Nanobody substitutions against a CopC family protein

The surface covered by the binder was a stretch of beta strands and adjoining loops on a copper resistance CopC family protein from Robiginitomaculaceae. It mixed small hydrophobic and polar side chains with charged ones, most of them basic.

Target sequence: MKRSVLKLTLGAFLMASLLAPTAMAHTKVQSATLEDGGVYQTMPDVFDLVFAQKVGLATFSLKDSEGKAVVVDFTPSKSREAKFSIPMPELKSGLYEMTWRAVSKDGHVVKGSLSFTVQ

Starting nanobody (VHH) sequence: QVQLVESGGGLVQPGGSLRLSCAASGFTFSPYFFAWFRQAPGKEREGVSWLFWDGGATTYVDSVKDRFTISRHNANNTVYLQMNMLKPEDTAIYYCAADVSAGPGESRDDDYYWGQGTQVTVSS

The predicted pose of the binder on its target:
Amino acid sequence: MKRSVLKLTLGAFLMASLLAPTAMAHTKVQSATLEDGGVYQTMPDVFDLVFAQKVGLATFSLKDSEGKAVVVDFTPSKSREAKFSIPMPELKSGLYEMTWRAVSKDGHVVKGSLSFTVQ
Amino acid sequence: QVQLVESGGGLVQPGGSLRLSCAASGFTFSPYFFAWFRQAPGKEREGVSWLFWDGGATTYVDSVKDRFTISRHNANNTVYLQMNMLKPEDTAIYYCAADVSAGPGESRDDDYYWGQGTQVTVSS
């Protein structure tokens, strides 16, 4: 147990590890029906997207593995809400990416995305 | 280099209309959105309207909803703000802004390109 430097380094390293700051990009989204990186054999009829505060949901898009847009029955919200329910289309097996943009009350744009696989 | 140039501001009576233009140039690829912001005397700058370039979605702050309309010219990255039924509280410097950031998370003011602003004064 030689060096006091080792003790200080270990303590500081543990404090930094406990803070796990990588989730800062998702603080505005509270929950979603699908998980990023998820693999699904059956798709829900509706994708629920829940924000930590009321937002105006301005865009929502879904792309297949070739980058082609998949038609989604989405209309930009007319009012600020915390929860949005978006009907899911029928999807073939493959990898998909969904992305969205929302506007908070103070005018900031919140962007999110997730990828998932249909088997 | 990216430039945004606003025009169309001026003095107008309450109930009047103005149309602001934002001519955008110098982008190597399309921005994710254009927006109008405004700053009234003694207040912080606030967002007014957003136009999301892909899909053309628009949104507005509640105080201007149904009075203001954001739109674009398809070919040349020009964005407009049609302002109808103007009120004295709409008096402000109006700024055009554009965001090209791709990452997840919140877009912030220092991530935008900004114009120099155009004055709108609504006074009887």

All complexes were modeled, and the binding outcomes drawn from them were predictions rather than measurements. Numbering ran sequentially along each chain and followed no antibody scheme. Every substitution was in the binder, and each variant was compared with the parent, the best design up to that point. The starting nanobody had no reliable placement on the target.

Gly105Phe with Ser107Gly, both in CDR3, gave a poorer predicted binder. The pair added an aromatic ring at one position and removed a hydroxyl side chain at the other. Neither parent nor variant docked convincingly, so no contacts could account for the difference.

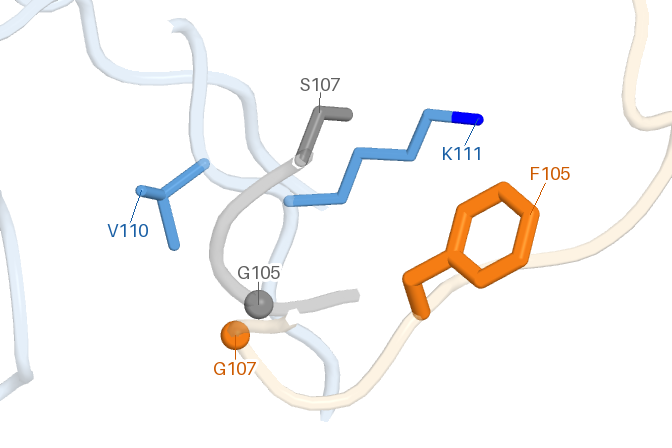
Gly105Phe and Ser107Gly near target Val110 and Lys111, with the old binder laid onto the new pose, old side chains in gray, new ones in orange and target residues in blue. Dashes in these pictures mark polar contacts in a single prediction; some don't hold up in repeat predictions, and the text doesn't count them.

Phe52Leu, in CDR2, also made a poorer predicted binder. Leucine kept the position hydrophobic but lacked the broad face of the ring. With the placement still uncertain, the loss could not be traced to any target residue.

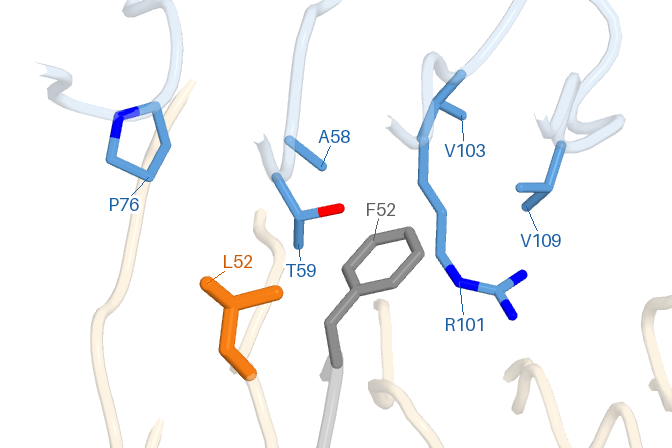
Phe52Leu with target Ala58, Thr59, Pro76, Arg101, Val103 and Val109.

The variant carrying Gly105Glu and Ser107Pro was a poorer predicted binder. Both substitutions restricted the CDR3 backbone, and proline also removed an amide hydrogen. No dependable complex emerged to show whether either effect mattered, and the starting design remained the parent.

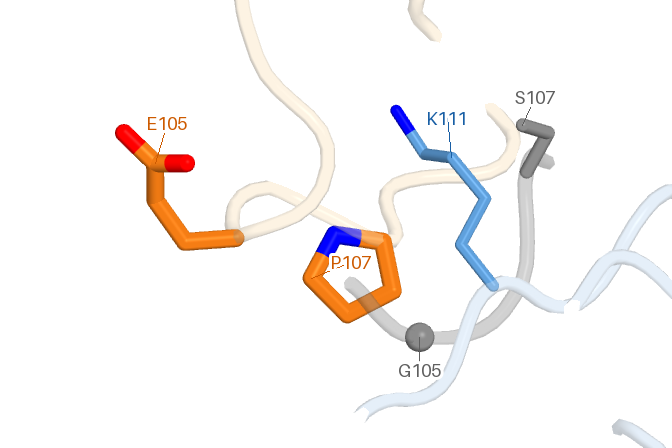
Gly105Glu and Ser107Pro near target Lys111, with the old binder laid onto the new pose.

Asp54Glu, in CDR2, produced a better predicted binder and became the parent. The acidic side chain grew by one methylene, and the nanobody now settled into a defined position. Glu54 itself only grazed target Thr59, so its own contact did little to explain the gain.

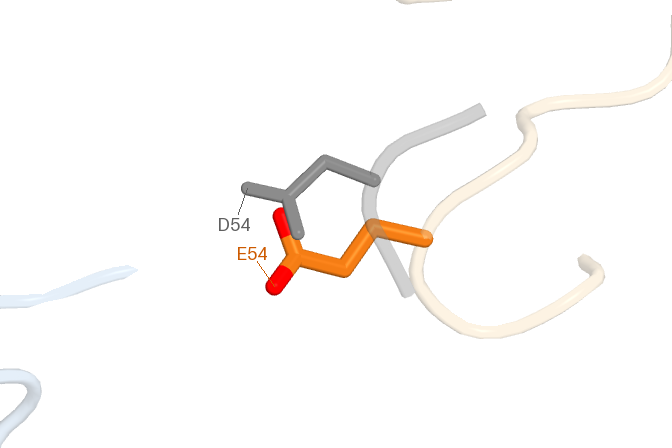
Asp54Glu, with no target residue close enough to be drawn.

Combining Phe52Gln with Gly105Glu gave a far poorer predicted binder. In the parent, binder Phe52 lay against target Ala58, Thr59, Arg101, Val103 and Val109, while binder Gly105 formed a backbone-to-backbone hydrogen bond with target Lys111. The variant had no reliable placement. A polar amide plausibly suited the largely nonpolar patch less well than a ring, but the two substitutions could not be judged separately.

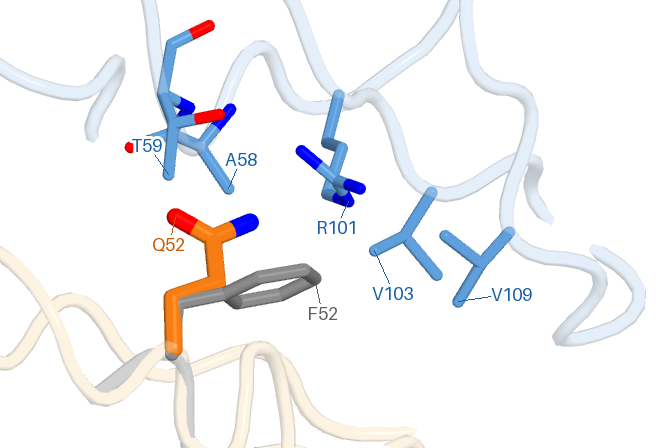
Phe52Gln with target Ala58, Thr59, Arg101, Val103 and Val109, the variant laid onto the parent's pose.

With Ser101Gly alone, in CDR3, the nanobody was a much poorer predicted binder. Binder Ser101 had hydrogen-bonded to target Lys111 and, through its backbone, to target Arg101. With glycine there, the defined pose disappeared. This parent may have depended on the hydroxyl, or on the restraint that serine placed on the loop.

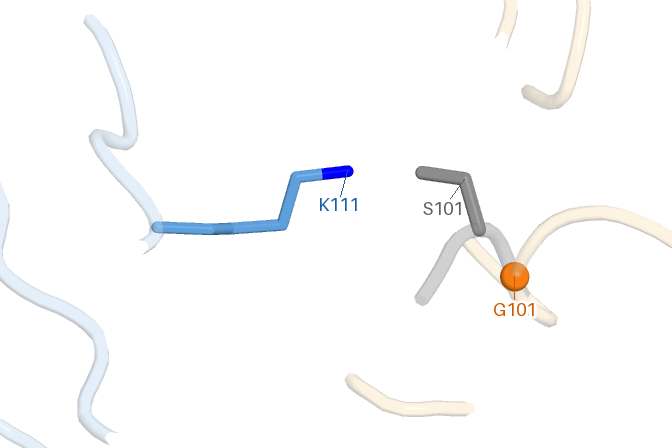
Ser101Gly near target Lys111, the variant laid onto the parent's pose.

Ser101Gly together with Ser107Ala was likewise a much poorer predicted binder and did not dock convincingly. Binder Ser107 had paired its backbone with that of target Val109, a bond that alanine could in principle also make. Since Ser101Gly had been as damaging alone, the effect of the alanine stayed unknown.

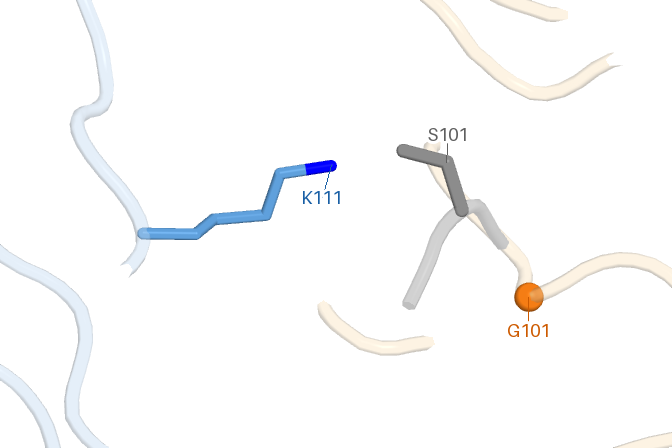
Ser101Gly from the double variant near target Lys111, laid onto the parent's pose.

Glu54Gln with Asp99Glu yielded a better predicted binder, and both were carried forward. Binder Gln54 brushed target Thr59 just as the glutamate had. In CDR3, Asp99 had scarcely reached target Lys111, whereas Glu99 packed against it and formed salt bridges with both it and target Arg101. The longer reach of the carboxylate was the likely benefit, although it was not tested alone. A backbone hydrogen bond from binder Tyr60 to target Arg80 was lost.

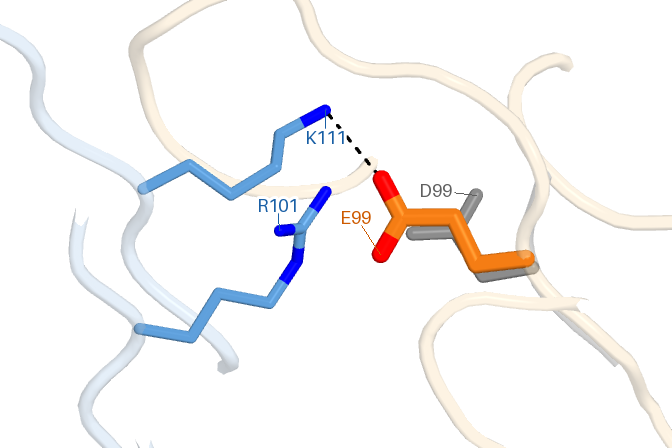
Asp99Glu with target Arg101 and Lys111.

Pro104Asp, in CDR3, made a better predicted binder and was kept. The proline had made only glancing contact with target Lys111. Binder Asp104 instead rested on target Gly112 and Ser113 and hydrogen-bonded to both the backbone and the side chain of that serine. A short polar residue appeared to suit this part of the strand, where the proline ring had offered no side-chain hydrogen bonds.

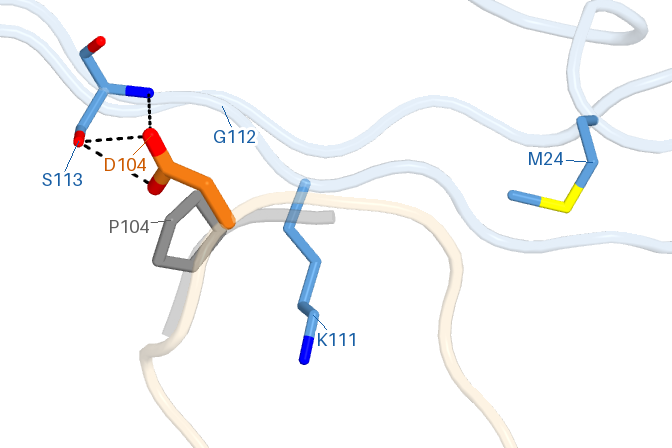
Pro104Asp with target Met24, Lys111, Gly112 and Ser113.

The triple variant Tyr32Gln, Ala57Ile and Thr59Val was a far poorer predicted binder. In CDR1, Gln32 still lay against target Arg101 and added a hydrogen bond to it. In CDR2, Ile57 kept the alanine's contacts with target Ala58 and Pro76, and Val59 kept the threonine's contact with target Val103. The clearer changes were elsewhere. Target Lys111 lost its salt bridge and packing with binder Glu99 and its hydrogen bond from the backbone of binder Gly103. A new salt bridge from binder Asp104 to that lysine, and packing of binder Phe52 on target Val109, apparently did not compensate.

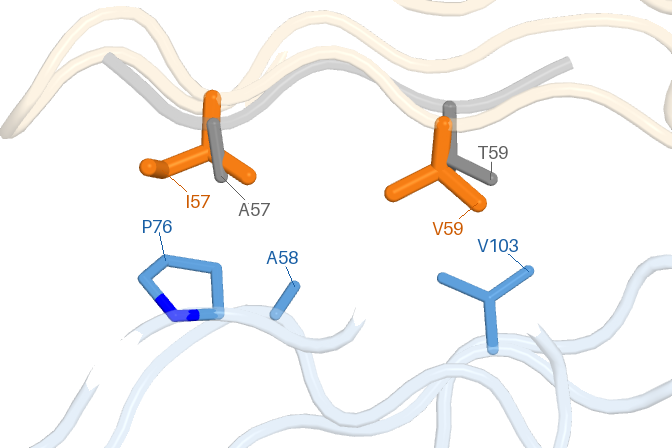
Ala57Ile and Thr59Val with target Ala58, Pro76 and Val103.

Trp53Phe and Gly55Thr, both in CDR2, together gave a better predicted binder, which became the parent. Neither aromatic residue at binder position 53 held a lasting contact, nor had Gly55. Thr55, however, hydrogen-bonded to the backbone of target Ala58 and packed against target Thr59, Phe74 and Pro76, and binder Gln54 now rested on target Thr59. Threonine's hydroxyl and methyl seemed well matched to this mixed surface, though Phe53 could have contributed indirectly.

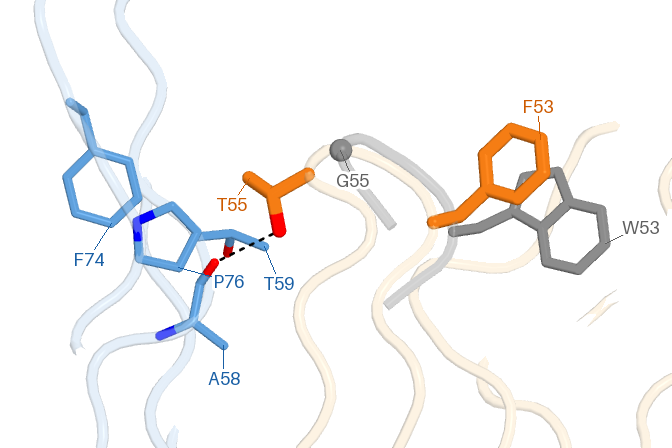
Gly55Thr and Trp53Phe with target Ala58, Thr59, Phe74 and Pro76.

Tyr32Phe with Phe52Gly resulted in a much poorer predicted binder. Binder Phe32 packed on target Arg101 as the tyrosine had. Gly52 lost the ring's contacts with target Arg101 and Val103 and only skimmed target Ala58 and Thr59. Binder Gln54 and Thr55 also came away from target Thr59, and Thr55 from target Pro76. New packing by binder Phe33 and Ser107 seemed too little to offset this, and the missing ring was the more likely cause.

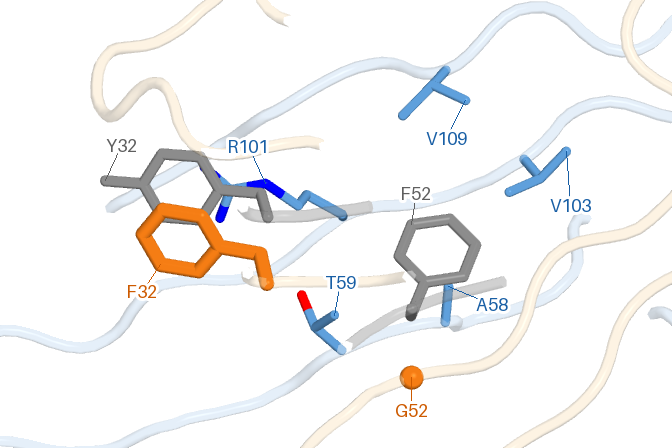
Phe52Gly and Tyr32Phe with target Ala58, Thr59, Arg101, Val103 and Val109.

Gln54Glu was an essentially unchanged predicted binder, so the parent stayed. Amide and carboxylate both packed against target Thr59. The two side chains had nearly the same shape, and charge appeared to matter little here.

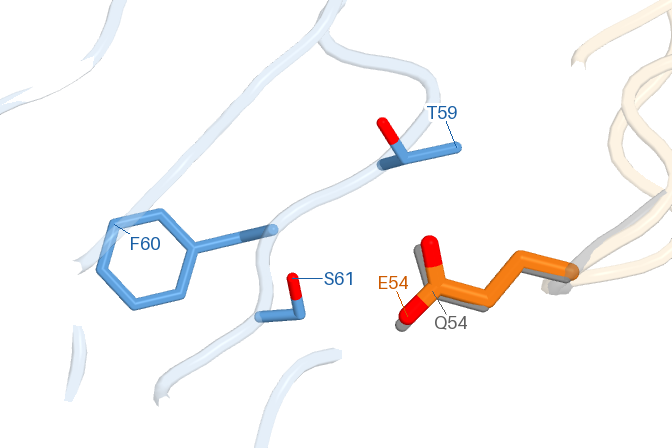
Gln54Glu with target Thr59, Phe60 and Ser61.

Phe33Ser, Gln54Glu and Ser101Gly in combination made a better predicted binder, and all three were retained. In CDR1, Ser33 gave up the ring's packing on target Arg101 and Val109, while binder Glu54 stayed on target Thr59. Binder Gly101 kept the backbone hydrogen bond to target Arg101 and added one to target Lys111. Binder Glu99 left that lysine and packed on the arginine, and binder Ser107 gained a hydrogen bond to the backbone of target Val109. Binder Glu106 came close to the like charge of target Asp106.

Gln54Glu had been neutral alone, which pointed to the other two substitutions or to the combination. Ser101Gly had been very harmful in an earlier parent, so its effect evidently depended on context. Removing the Phe33 ring, or the intervening CDR3 changes, may have let the loop settle differently.

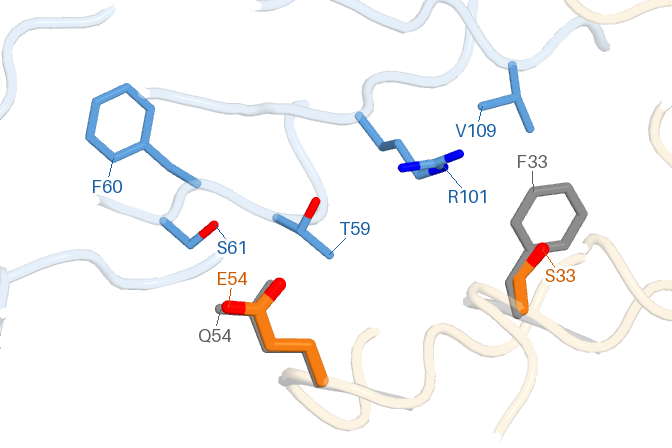
Gln54Glu and Phe33Ser with target Thr59, Phe60, Ser61, Arg101 and Val109.

Phe52Tyr with Ala102Glu was a poorer predicted binder. Binder Tyr52 kept most of the phenylalanine's contacts but lost target Val109. In CDR3, Ala102 had lightly touched target Arg101 and Lys111, and Glu102 bonded to the lysine through its backbone without forming a salt bridge. Binder Gly101 lost its own bond to that lysine, and binder Glu54 left target Thr59. Framework Val61 and Asp62 gained contacts with target Asp106 and Lys105, and the like-charge approach disappeared. The pattern suggested a shifted fit, which either substitution could have caused.

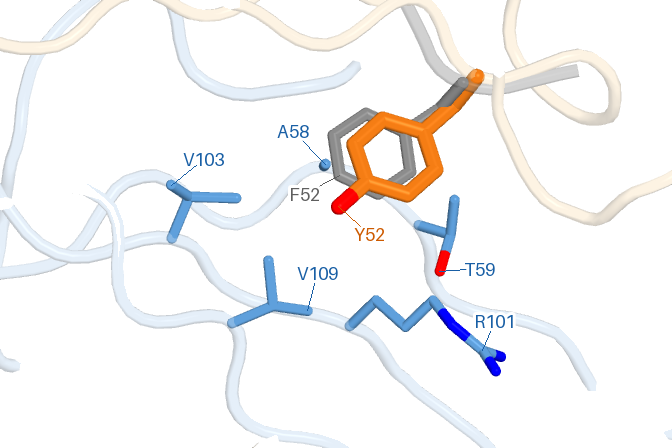
Phe52Tyr with target Ala58, Thr59, Arg101, Val103 and Val109.

Glu54Tyr, Glu99Pro and Asp104Phe together gave a far poorer predicted binder, with no dependable pose. In the parent, binder Glu54 had packed on target Thr59, Glu99 had formed a salt bridge with target Arg101, and Asp104 had hydrogen-bonded to target Ser113. Proline and phenylalanine could not supply those polar side-chain interactions, a plausible reason for the loss, though no single substitution could be blamed.

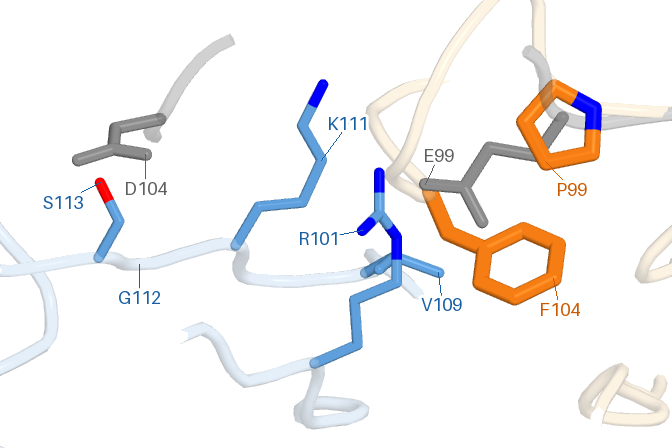
Asp104Phe and Glu99Pro with target Arg101, Val109, Lys111, Gly112 and Ser113, the variant laid onto the parent's pose.

Phe52Val on its own made a much poorer predicted binder, and the docking again became uncertain. The short, branched valine probably could not span the patch from target Ala58 and Thr59 across to Arg101, Val103 and Val109. As with leucine earlier, hydrophobicity alone did not seem sufficient.

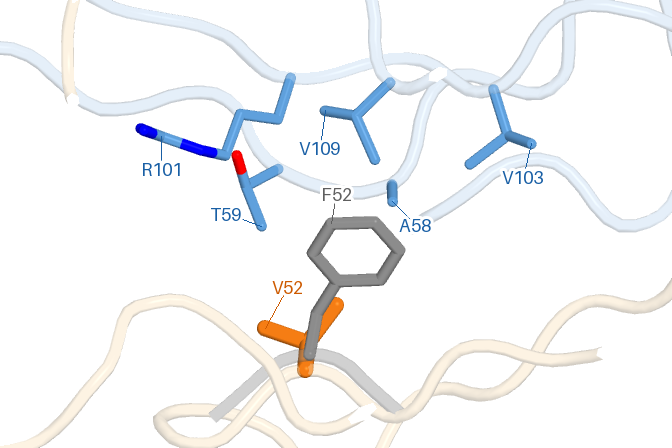
Phe52Val with target Ala58, Thr59, Arg101, Val103 and Val109, the variant laid onto the parent's pose.

Gly105Trp produced a far poorer predicted binder. Binder Trp105 kept the backbone pairing with target Lys111 and added packing on target His26, and binder Glu99 regained its salt bridge to the lysine. Along CDR3, however, Gly103 lost its hydrogen bond to target Lys111, Asp104 its packing on target Ser113, and Ser107 a hydrogen bond to the backbone of target Val109. The added side chain probably disturbed the loop's close fit along the strand.

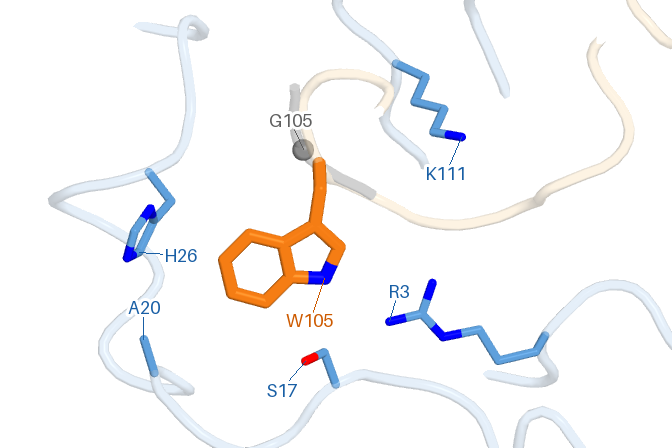
Gly105Trp with target Arg3, Ser17, Ala20, His26 and Lys111, the old binder laid onto the new pose.

The best design overall carried Phe33Ser, Trp53Phe, Asp54Glu, Gly55Thr, Asp99Glu, Ser101Gly and Pro104Asp. It was a far better predicted binder than the starting nanobody and had a confidently modeled interface.

Final sequence: QVQLVESGGGLVQPGGSLRLSCAASGFTFSPYSFAWFRQAPGKEREGVSWLFFETGATTYVDSVKDRFTISRHNANNTVYLQMNMLKPEDTAIYYCAAEVGAGDGESRDDDYYWGQGTQVTVSS

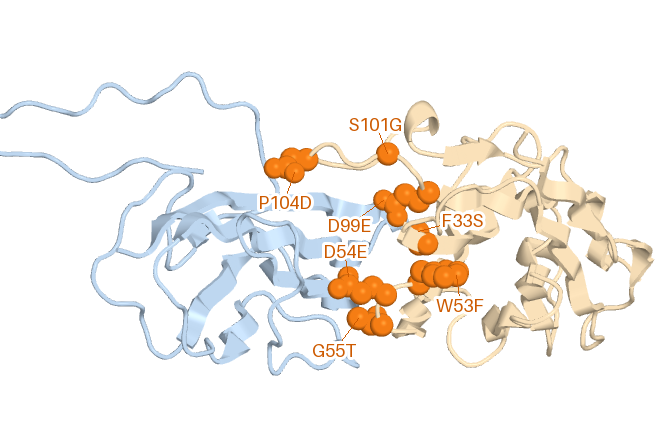
The whole final complex, with the target in pale blue, the binder in pale orange and side chains that differ from the start as orange spheres.

The predictions favored phenylalanine at binder position 52, covering target Ala58, Thr59, Arg101, Val103 and Val109. Around it, binder Trp50 lay on target Val103, Gly107 and Val109, and binder Tyr32 on target Arg101. The preferred CDR2 also had glutamate or glutamine at 54 against target Thr59, and threonine at 55 reaching the target Ala58 backbone and Pro76.

In CDR3, the models favored a loop lying close along the target strand from Val109 to Ser113, held by backbone hydrogen bonds from binder Gly101, Gly103, Gly105 and Ser107. Aspartate at binder position 104 suited target Ser113. Acidic binder residues met the target's basic ones, Glu99 pairing with Arg101, Asp111 with Lys111 and framework Asp62 with Arg80.

The predictions argued against smaller or more polar residues at binder position 52, bulky ones at 105, and stripping the acids from 99 and 104 together. Glycine at 101 was favored only in company with other substitutions. A new contact at the substituted position was no assurance of a better predicted binder when hydrogen bonds along CDR3 were lost.